# Nanobody mutations at the surface of a DUF600 family protein

The surface this binder covers takes in the N-terminal tail of a DUF600 family protein from Eubacteriales, the helix and loop that follow it, and a pair of strands near the C-terminus. The binder is a 117-residue nanobody (VHH). All structures and outcomes here are computed rather than measured, so read each binding effect as a prediction.

Target sequence: MNLDFQDIFNELLNILPSGWENAIFMAEYTSGSYSMRCYSKESNNNYINVMKMKGISKPQVIKTYKALNDIFQKERMELVESSWYAITLKFDKNGKFSSDFDYNSHEENVLEYLEQWEQKNVL

Starting nanobody: QVQLQESGGGLVQPGGSLRLSCAASGSTVILLLMGWYRQAPGKQRELVAAIFREGITSYADSVKGRFTISRDNAKNTVYLQMNSLKPEDTAVYYCTALSLQGRTTYWGQGTQVTVSS

Co-folded model of the target and the binder:
Amino acid sequence: MNLDFQDIFNELLNILPSGWENAIFMAEYTSGSYSMRCYSKESNNNYINVMKMKGISKPQVIKTYKALNDIFQKERMELVESSWYAITLKFDKNGKFSSDFDYNSHEENVLEYLEQWEQKNVL
Amino acid sequence: QVQLQESGGGLVQPGGSLRLSCAASGSTVILLLMGWYRQAPGKQRELVAAIFREGITSYADSVKGRFTISRDNAKNTVYLQMNSLKPEDTAVYYCTALSLQGRTTYWGQGTQVTVSS
């Protein structure tokens, strides 16, 4: 694995609210396109998309996703035979971390895929 | 805050070995990710290796199989074992540590590694 996770987390910290305790980030790639989402929660609250949170700058989220795309595309272009099409990062403020890579293209059913991903990971 | 102190740099012949160490001191925050970056004159700074608190590692392709990163969580110390060194490994090596609680990355002052005949 050749991802610069320090740069990834520094970017993600720009879009997490001060009281965050758990976060889930996901990026998904199709031919010529990508989408990203990040969810945050405090304590026992539900996950909320950072784009919908008060106090979070929407221009900053867009800037962060553009920066993350530069990082991810650099790796994806270097993985000639087995490029991944989606990455999920789950982490908390206490240093717990996991990553998941999906190596299957879901271009034909991306909306269904994203809905299923949200149900499984965010609820 | 957190201070990072690198050690172990120096001059070595091609094919030689060096071991870098970096100890974090100060605040008691949890360091999710520790690592090493390097910068040679006239080049952009690049990732060398990083290690998560749980032991998951990441390496630049140029160092895979030659460099090994490890960490001691009890000492908040990260190590870089550099074997089979090449002239192109010549650079200033910077220790880094990321704290999610602190919402920042800490950087060391750098240690020079020179690989030359």
């Amino acid at each position: 694995m050749n991802l610069d996770f320090q740069d990834i987390f520094n970017e993600l910290l720009n879009i997490l609210p001060s009281g965050w305790e758990n976060a889930i980030f996901m990026a998904e790639y199709t031919s010529g396109s990508y989408s990203m989402r990040c969810y945050s929660k405090e304590s026992n609250n539900n996950y909320i998309n950072v784009m919908k949170m008060k106090g979070i700058s929407k221009p900053q989220v867009i800037k962060t996703y553009k920066a993350l795309n530069d990082i991810f595309q650099k790796e994806r272009m270097e993985l000639v035979e087995s490029s991944w099409y989606a990455i999920t990062l789950k982490f908390d403020k206490n240093g717990k971390f996991s990553s998941d890579f999906d190596y299957n293209s879901h271009e034909e059913n991306v909306l269904e895929y994203l809905e299923q991903w949200e149900q499984k990971n965010v609820l | 805050q957190v201070q990072l102190q690198e050690s172990g740099g120096g001059l070595v012949q091609p094919g030689g070995s060096l071991r870098l160490s970096c100890a974090a001191s100060g605040s008691t925050v949890i360091l999710l990710l520790m690592g090493w970056y390097r910068q040679a004159p006239g080049k952009q700074r690049e990732l060398v290796a990083a290690i998560f608190r749980e032991g998951i590692t990441s390496y630049a392709d140029s160092v895979k199989g030659r460099f090994t990163i490890s960490r001691d969580n009890a000492k908040n110390t990260v190590y870089l074992q550099m074997n089979s060194l090449k002239p192109e490994d010549t650079a200033v090596y910077y220790c880094t540590a990321l704290s999610l609680q602190g919402r920042t990355t800490y950087w060391g002052q750098g240690t020079q590694v020179t690989v030359s005949s």

Numbering is sequential along each chain and follows no antibody scheme. Target residues are always labelled as such, and all others belong to the binder. Each design is built on and compared with the reference, meaning the best design so far.

At the start, CDR1 and CDR2 cover target F5, F9 and the strand region around target G95. CDR3 follows the target helix from Q6 to L13, and framework residues meet target D4.

## Design 1: L31F and S58V

With L31F and S58V, the binder is predicted to perform much like the reference. CDR1 position 31 has no steady target contact as either residue. In CDR2, S58 hydrogen-bonds to the backbone of target L3, whereas valine rests against target F5. R53 also gains a hydrogen bond to the backbone of target N94, while I30 loses contact with that residue. Neither mutation is kept.

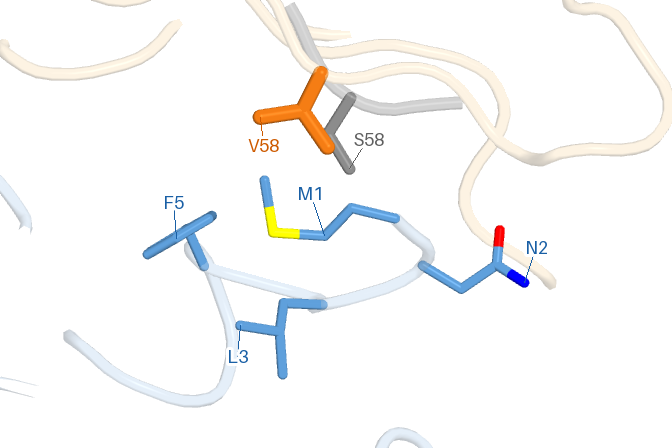
S58V near target M1, N2, L3 and F5, with the old side chain gray, the new one orange and target residues blue. Only one of the repeated predictions is pictured each time, with dashes for its possible hydrogen bonds; a bond that most other predictions lack is treated as absent in the text.

## Design 2: S58R and L100N

Relative to the reference, S58R with L100N seems to strongly disfavor complex formation, and the model finds no reliable placement for the binder. Arginine puts a long, charged chain where serine bonds to the target L3 backbone. In CDR3, asparagine replaces a leucine lying against target L13 and W20, a hydrophobic patch that probably suits an amide poorly. Either could be responsible.

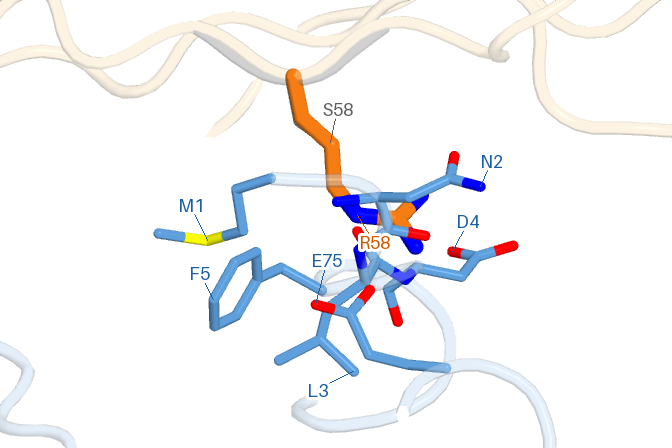
S58R laid onto the reference pose, near target M1 to F5 and E75.

## Design 3: F52W and T105Y

In the F52W and T105Y variant, the predicted hold on the target is far weaker, with no dependable binding mode. F52 in CDR2 nestles among target F5, F9 and F97. T105 in CDR3 touches target Q6 and hydrogen-bonds to target N10. Both replacements are larger, so crowding at either site is plausible.

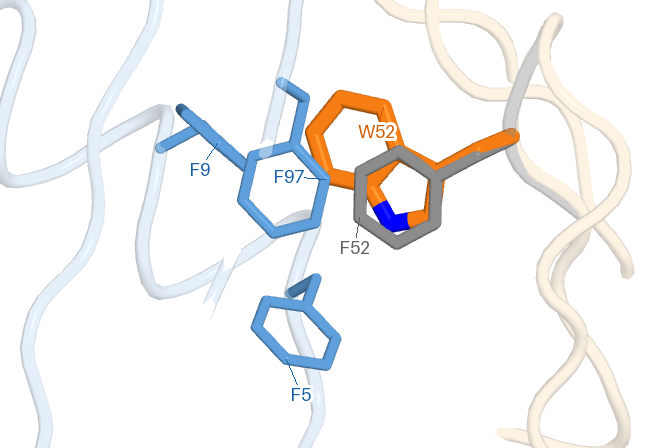
F52W laid onto the reference pose, with target F5, F9 and F97.

## Design 4: F52Y and T105L

F52Y with T105L is expected to bind far worse than the reference, and the complex is left unresolved. Tyrosine brings a hydroxyl toward the three target phenylalanines, where it may lack a partner. Leucine cannot reproduce the side-chain hydrogen bond from T105 to target N10. The two effects cannot be separated.

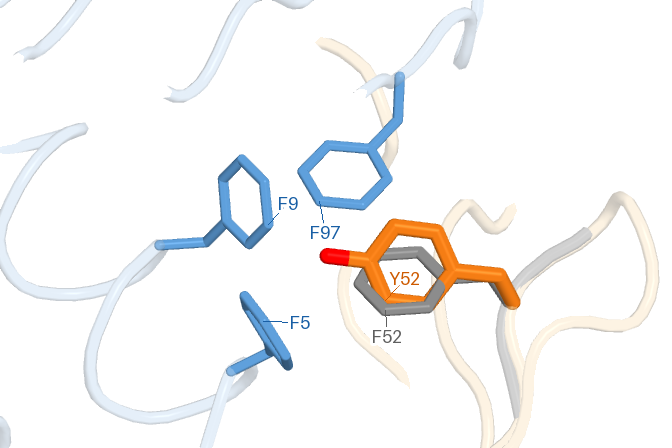
F52Y laid onto the reference pose, with target F5, F9 and F97.

## Design 5: L98A and Q101A

Carrying L98A and Q101A in CDR3, the binder is predicted to engage the target much less readily, with no clear docking position. L98 covers target F9, while Q101 only grazes target K93 and N94. Losing the leucine's hydrophobic contact is the likelier cause, though the pair does not prove it.

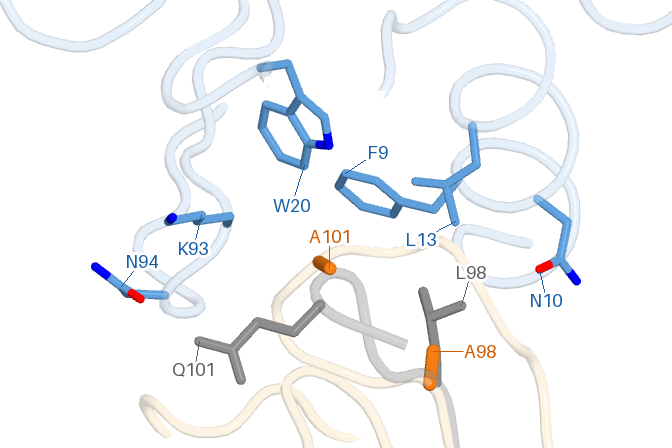
L98A and Q101A laid onto the reference pose, near target F9, N10, L13, W20, K93 and N94.

## Design 6: F52K and E54D

Introduced together, F52K and E54D severely impair predicted binding, leaving no trustworthy pose. Lysine would put a charge into the target's aromatic cluster. Aspartate, one carbon shorter than glutamate, may fall short of the target F97 backbone, to which E54 in CDR2 hydrogen-bonds.

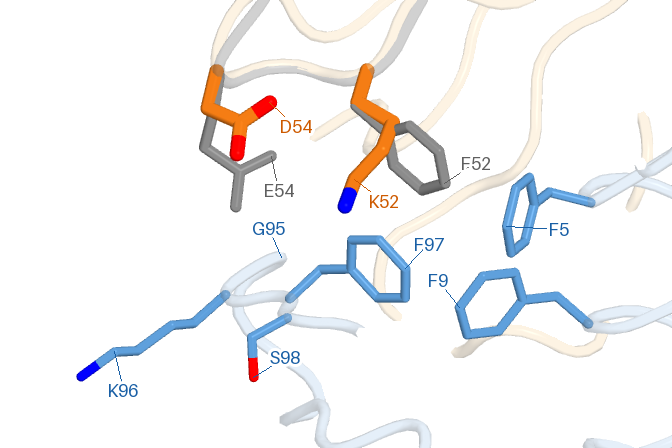
F52K and E54D laid onto the reference pose, near target F5, F9 and G95 to S98.

## Design 7: S58V

With S58V alone, the binder is predicted to outperform the reference. It gives up the serine's hydrogen bond to the target L3 backbone and gains nonpolar contact with target F5, while R103 loses its bond to the target P17 backbone. Covering the aromatic ring appears to be worth more than these polar links. The comparison also suggests that L31F offsets the benefit in design 1. This design becomes the reference.

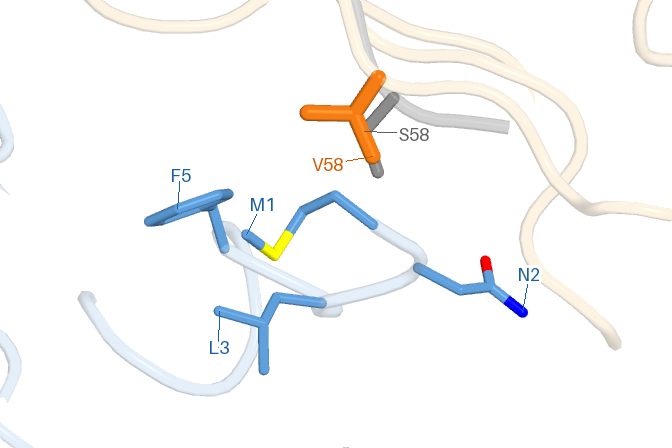
S58V beside target M1, N2, L3 and F5.

## Design 8: L100M

Relative to the reference, L100M seems to leave complex formation essentially unaffected. In this reference, L100 contacts target F9, L13 and W20. Methionine keeps these and reaches target F91, and R53 settles against target G95. The patch apparently accepts another flexible hydrophobic chain without rewarding the extra reach, so leucine stays.

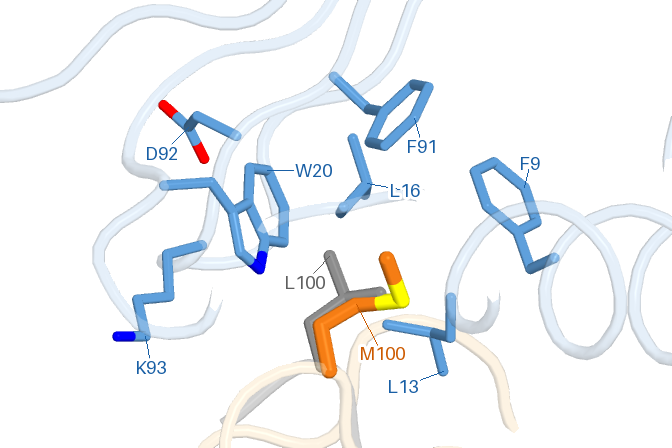
L100M among target F9, L13, L16, W20 and F91 to K93.

## Design 9: E54A and Y59M

In the E54A and Y59M variant, the modelled hold on the target is weaker. E54 now lies against target K96, an oppositely charged neighbor, and alanine makes no steady contact. CDR2 position 59 only brushes target M1 and N2 as either residue. The lost contact at 54 is the more evident explanation, but it is not isolated.

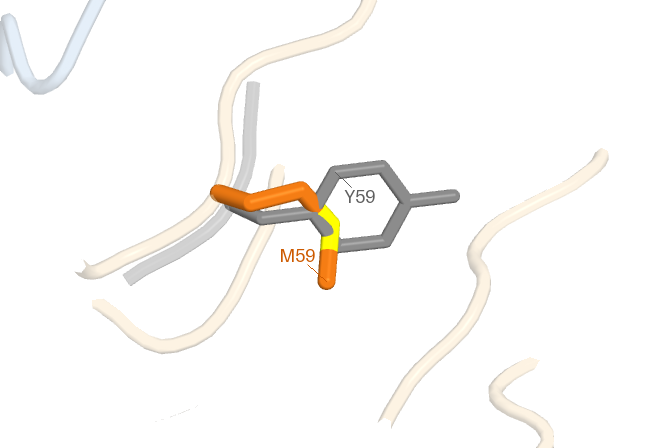
Y59M, with no target residue close enough to be drawn.

## Design 10: L100R

L100R is expected to bind far worse than the reference, and no convincing complex emerges. This single mutation replaces the leucine against target F9, L13 and W20 with a long, charged chain. Given that methionine is tolerated, the likely problem is burying a bulky guanidinium group in a nonpolar patch.

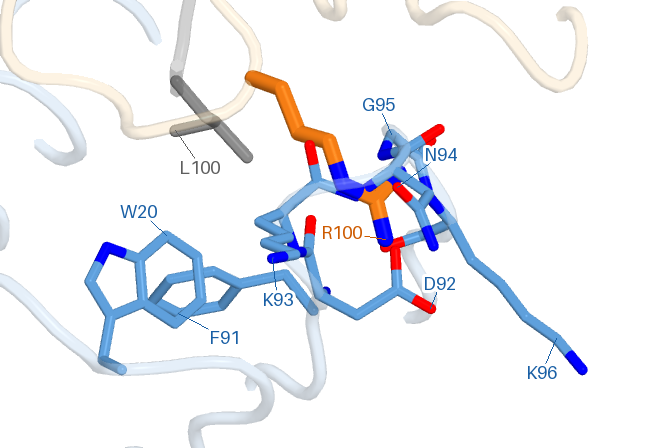
L100R laid onto the reference pose, near target W20 and F91 to K96.

## Design 11: T96L and R103Y

Given T96L and R103Y in CDR3, the binder is predicted to bind much less readily, and its position becomes uncertain. T96 touches and hydrogen-bonds to target Q6. R103 lies on target L13 and bonds to the backbone of target L13 and L16 at the end of the helix. Leucine lacks threonine's hydroxyl, and tyrosine cannot match arginine's several donors, so either loss could matter.

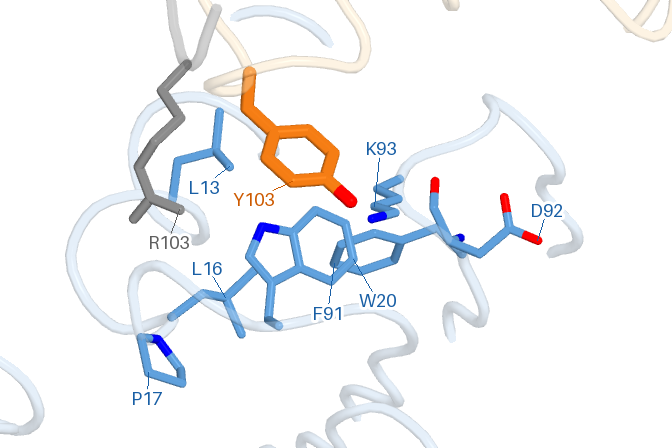
R103Y laid onto the reference pose, near target L13, L16, P17, W20 and F91 to K93.

## Design 12: T96Y

On its own, T96Y severely impairs predicted binding, and the binder has no well-defined placement. Tyrosine retains a hydroxyl but carries it at the far end of a large ring, probably too far out to restore the bond to target Q6. Together with design 11, this suggests the site needs a small polar residue.

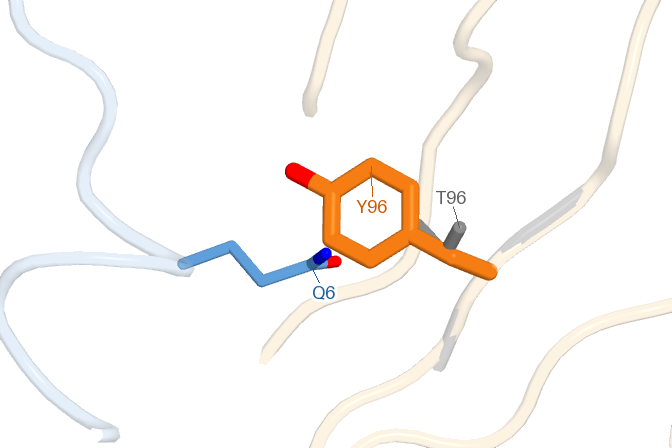
T96Y laid onto the reference pose, beside target Q6.

## Design 13: L98T

With L98T, the binder is predicted to underperform the reference by a wide margin. Leucine sits firmly against target F9, whereas threonine only skims target Q6, F9 and N10. R103 also loses its nonpolar contact with target L13. As with alanine in design 5, a shorter side chain seems unable to cover this face of the helix.

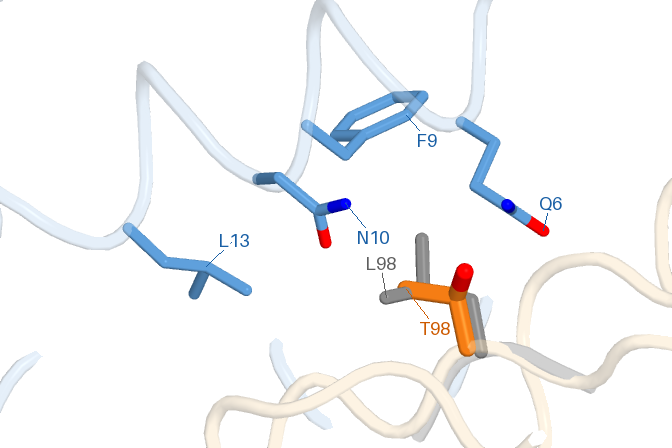
L98T facing target Q6, F9, N10 and L13.

## Design 14: L32V and Q101A

Relative to the reference, L32V with Q101A seems to favor complex formation. In CDR1, valine keeps leucine's contact with target G95 but loses target F9. A101 fits against target K93, which glutamine only grazes, and R103 regains its bond to the target P17 backbone. Smaller side chains may let the loops seat more closely, though neither mutation can take the credit alone. Both enter the new reference, and the tolerance of A101 points further toward L98A as the problem in design 5.

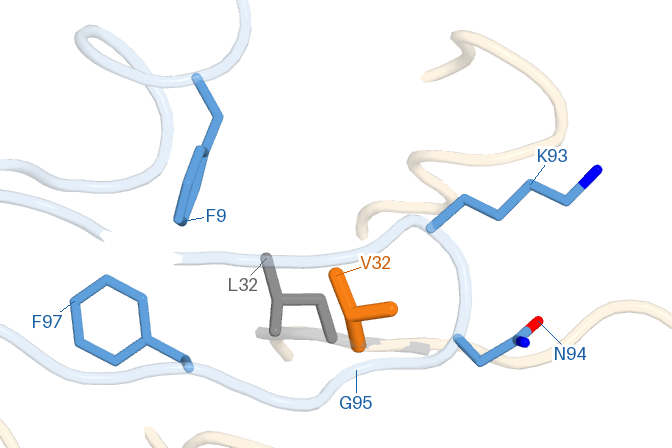
L32V near target F9, K93, N94, G95 and F97.

## Design 15: T28D

In the T28D variant, the predicted hold on the target is about unchanged. Neither residue makes steady target contact at this CDR1 position, so the added charge probably faces solvent. The reference keeps threonine.

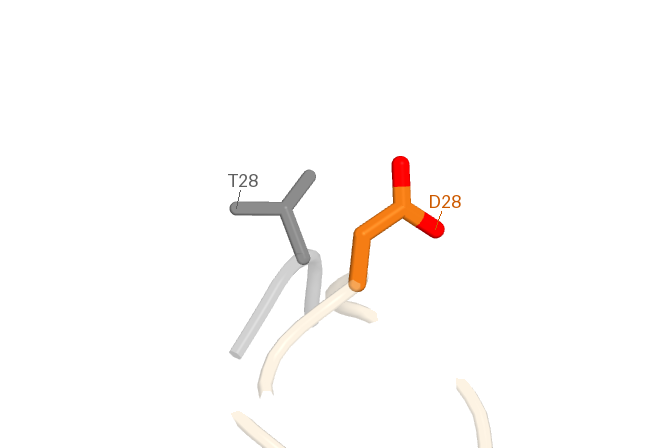
T28D, with no target residue close enough to be drawn.

## Design 16: R53Y and E54Q

R53Y with E54Q is expected to bind better than the reference. In CDR2, R53 only just reaches target N94, whereas tyrosine lies against target G95, whose lack of a side chain leaves room for a flat ring. Position 54 trades contact with target K96 for contact with target F97 and a hydrogen bond to its backbone. Glutamine can both donate and accept such bonds, which may suit the strand. The pair is carried forward, with the individual contributions unknown.

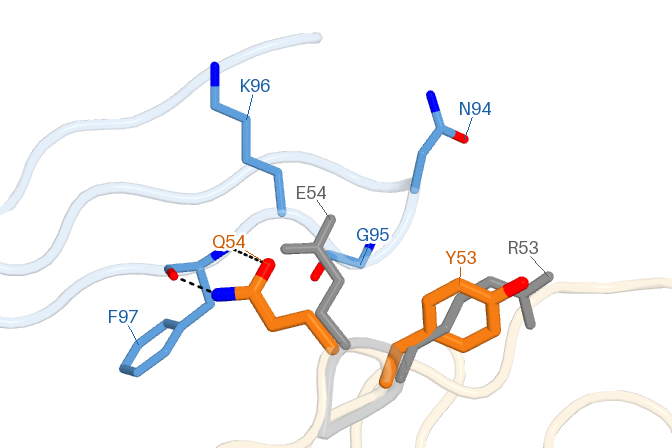
R53Y and E54Q along target N94, G95, K96 and F97.

## Design 17: F52Y and Y59D

Carrying F52Y and Y59D, the binder is predicted to bind much less readily, with no credible pose. As in design 4, a hydroxyl is added where F52 meets target F5, F9 and F97. Y59 makes only glancing contact with target M1 and N2, which makes position 52 the stronger suspect, although the aspartate may contribute.

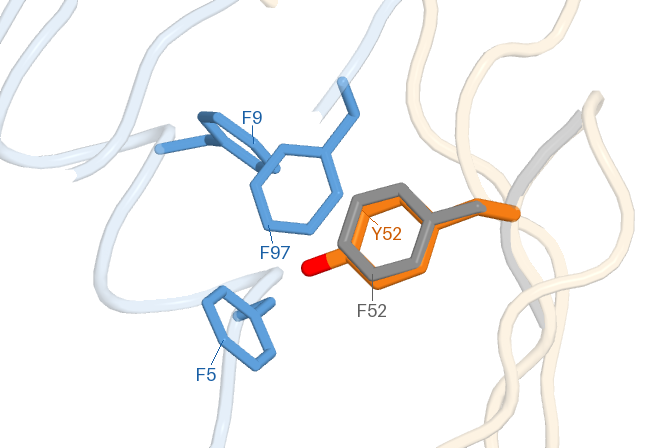
F52Y laid onto the reference pose, with target F5, F9 and F97.

## Design 18: F52S and T57A

Introduced together, F52S and T57A sharply impair predicted binding, and the model cannot settle on a complex. T57 in CDR2 has no steady target contact. Serine removes the ring that fills the space among target F5, F9 and F97, so an unfilled hydrophobic site is the most plausible cause.

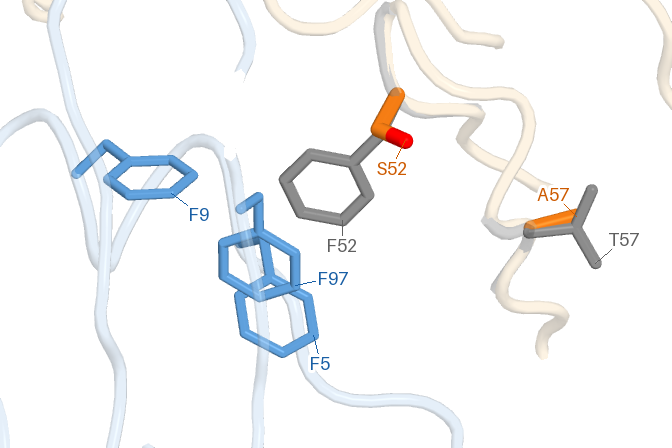
F52S and T57A laid onto the reference pose, near target F5, F9 and F97.

## Design 19: F52H and Y59D

With F52H and Y59D, the binder is predicted to fall far below the reference, again without a reliable placement. Histidine keeps a ring, but a smaller and more polar one that probably matches the target phenylalanines poorly. Y59D again alters a marginal contact with target M1 and N2, and its share of the loss is unknown.

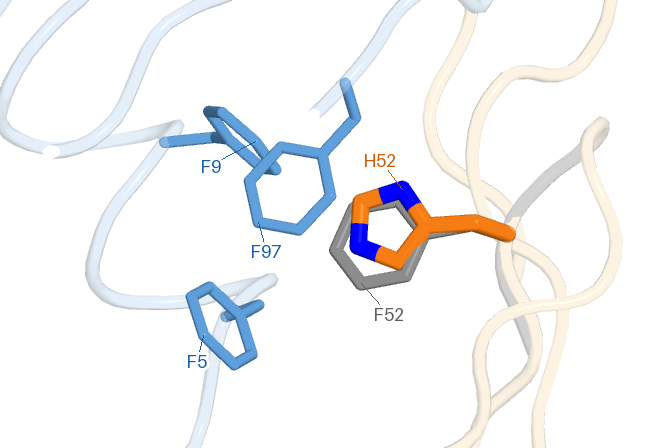
F52H laid onto the reference pose, with target F5, F9 and F97.

## The best design

Design 16 is the best overall, carrying L32V, R53Y, E54Q, S58V and Q101A. It is predicted to bind far better than the starting nanobody, and its interface is modelled with confidence.

Final sequence: QVQLQESGGGLVQPGGSLRLSCAASGSTVILVLMGWYRQAPGKQRELVAAIFYQGITVYADSVKGRFTISRDNAKNTVYLQMNSLKPEDTAVYYCTALSLAGRTTYWGQGTQVTVSS

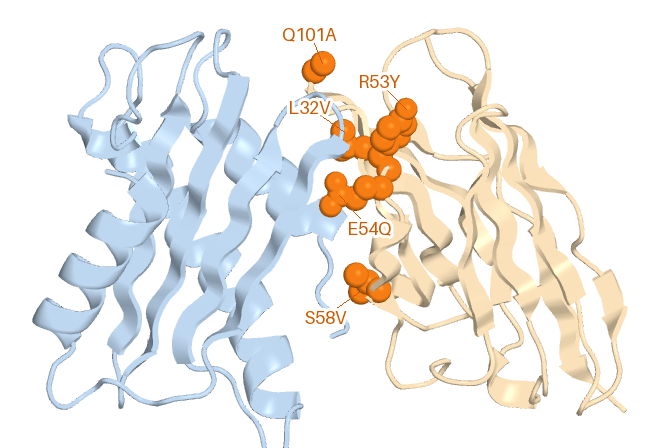
The whole final complex, with the target pale blue, the binder pale orange and side chains that differ from the start as orange spheres.

## What this target wants from a binder

The predictions favor a hydrophobic center, with F52 among target F5, F9 and F97, L98 on target F9, and leucine or methionine at 100 against target L13 and W20. Every design that replaces F52 fares far worse, though each also carries a second mutation.

Polar contacts flank this center. The models favor a small polar residue at 96 for target Q6. The bonds from R103 to the backbone of target L13, L16 and P17, and from T105 to target N10, look worth keeping, although these residues are only changed in pairs. The bond from framework Y37 to target D4 persists but is untested.

The predicted gains come around the rim: valine at 58 against target F5, the compact pair V32 and A101 near target G95 and K93, and the pair Y53 and Q54 along target G95 to F97. The predictions argue against charged or polar replacements in the hydrophobic center, a shorter side chain at 98, and bulk at 96.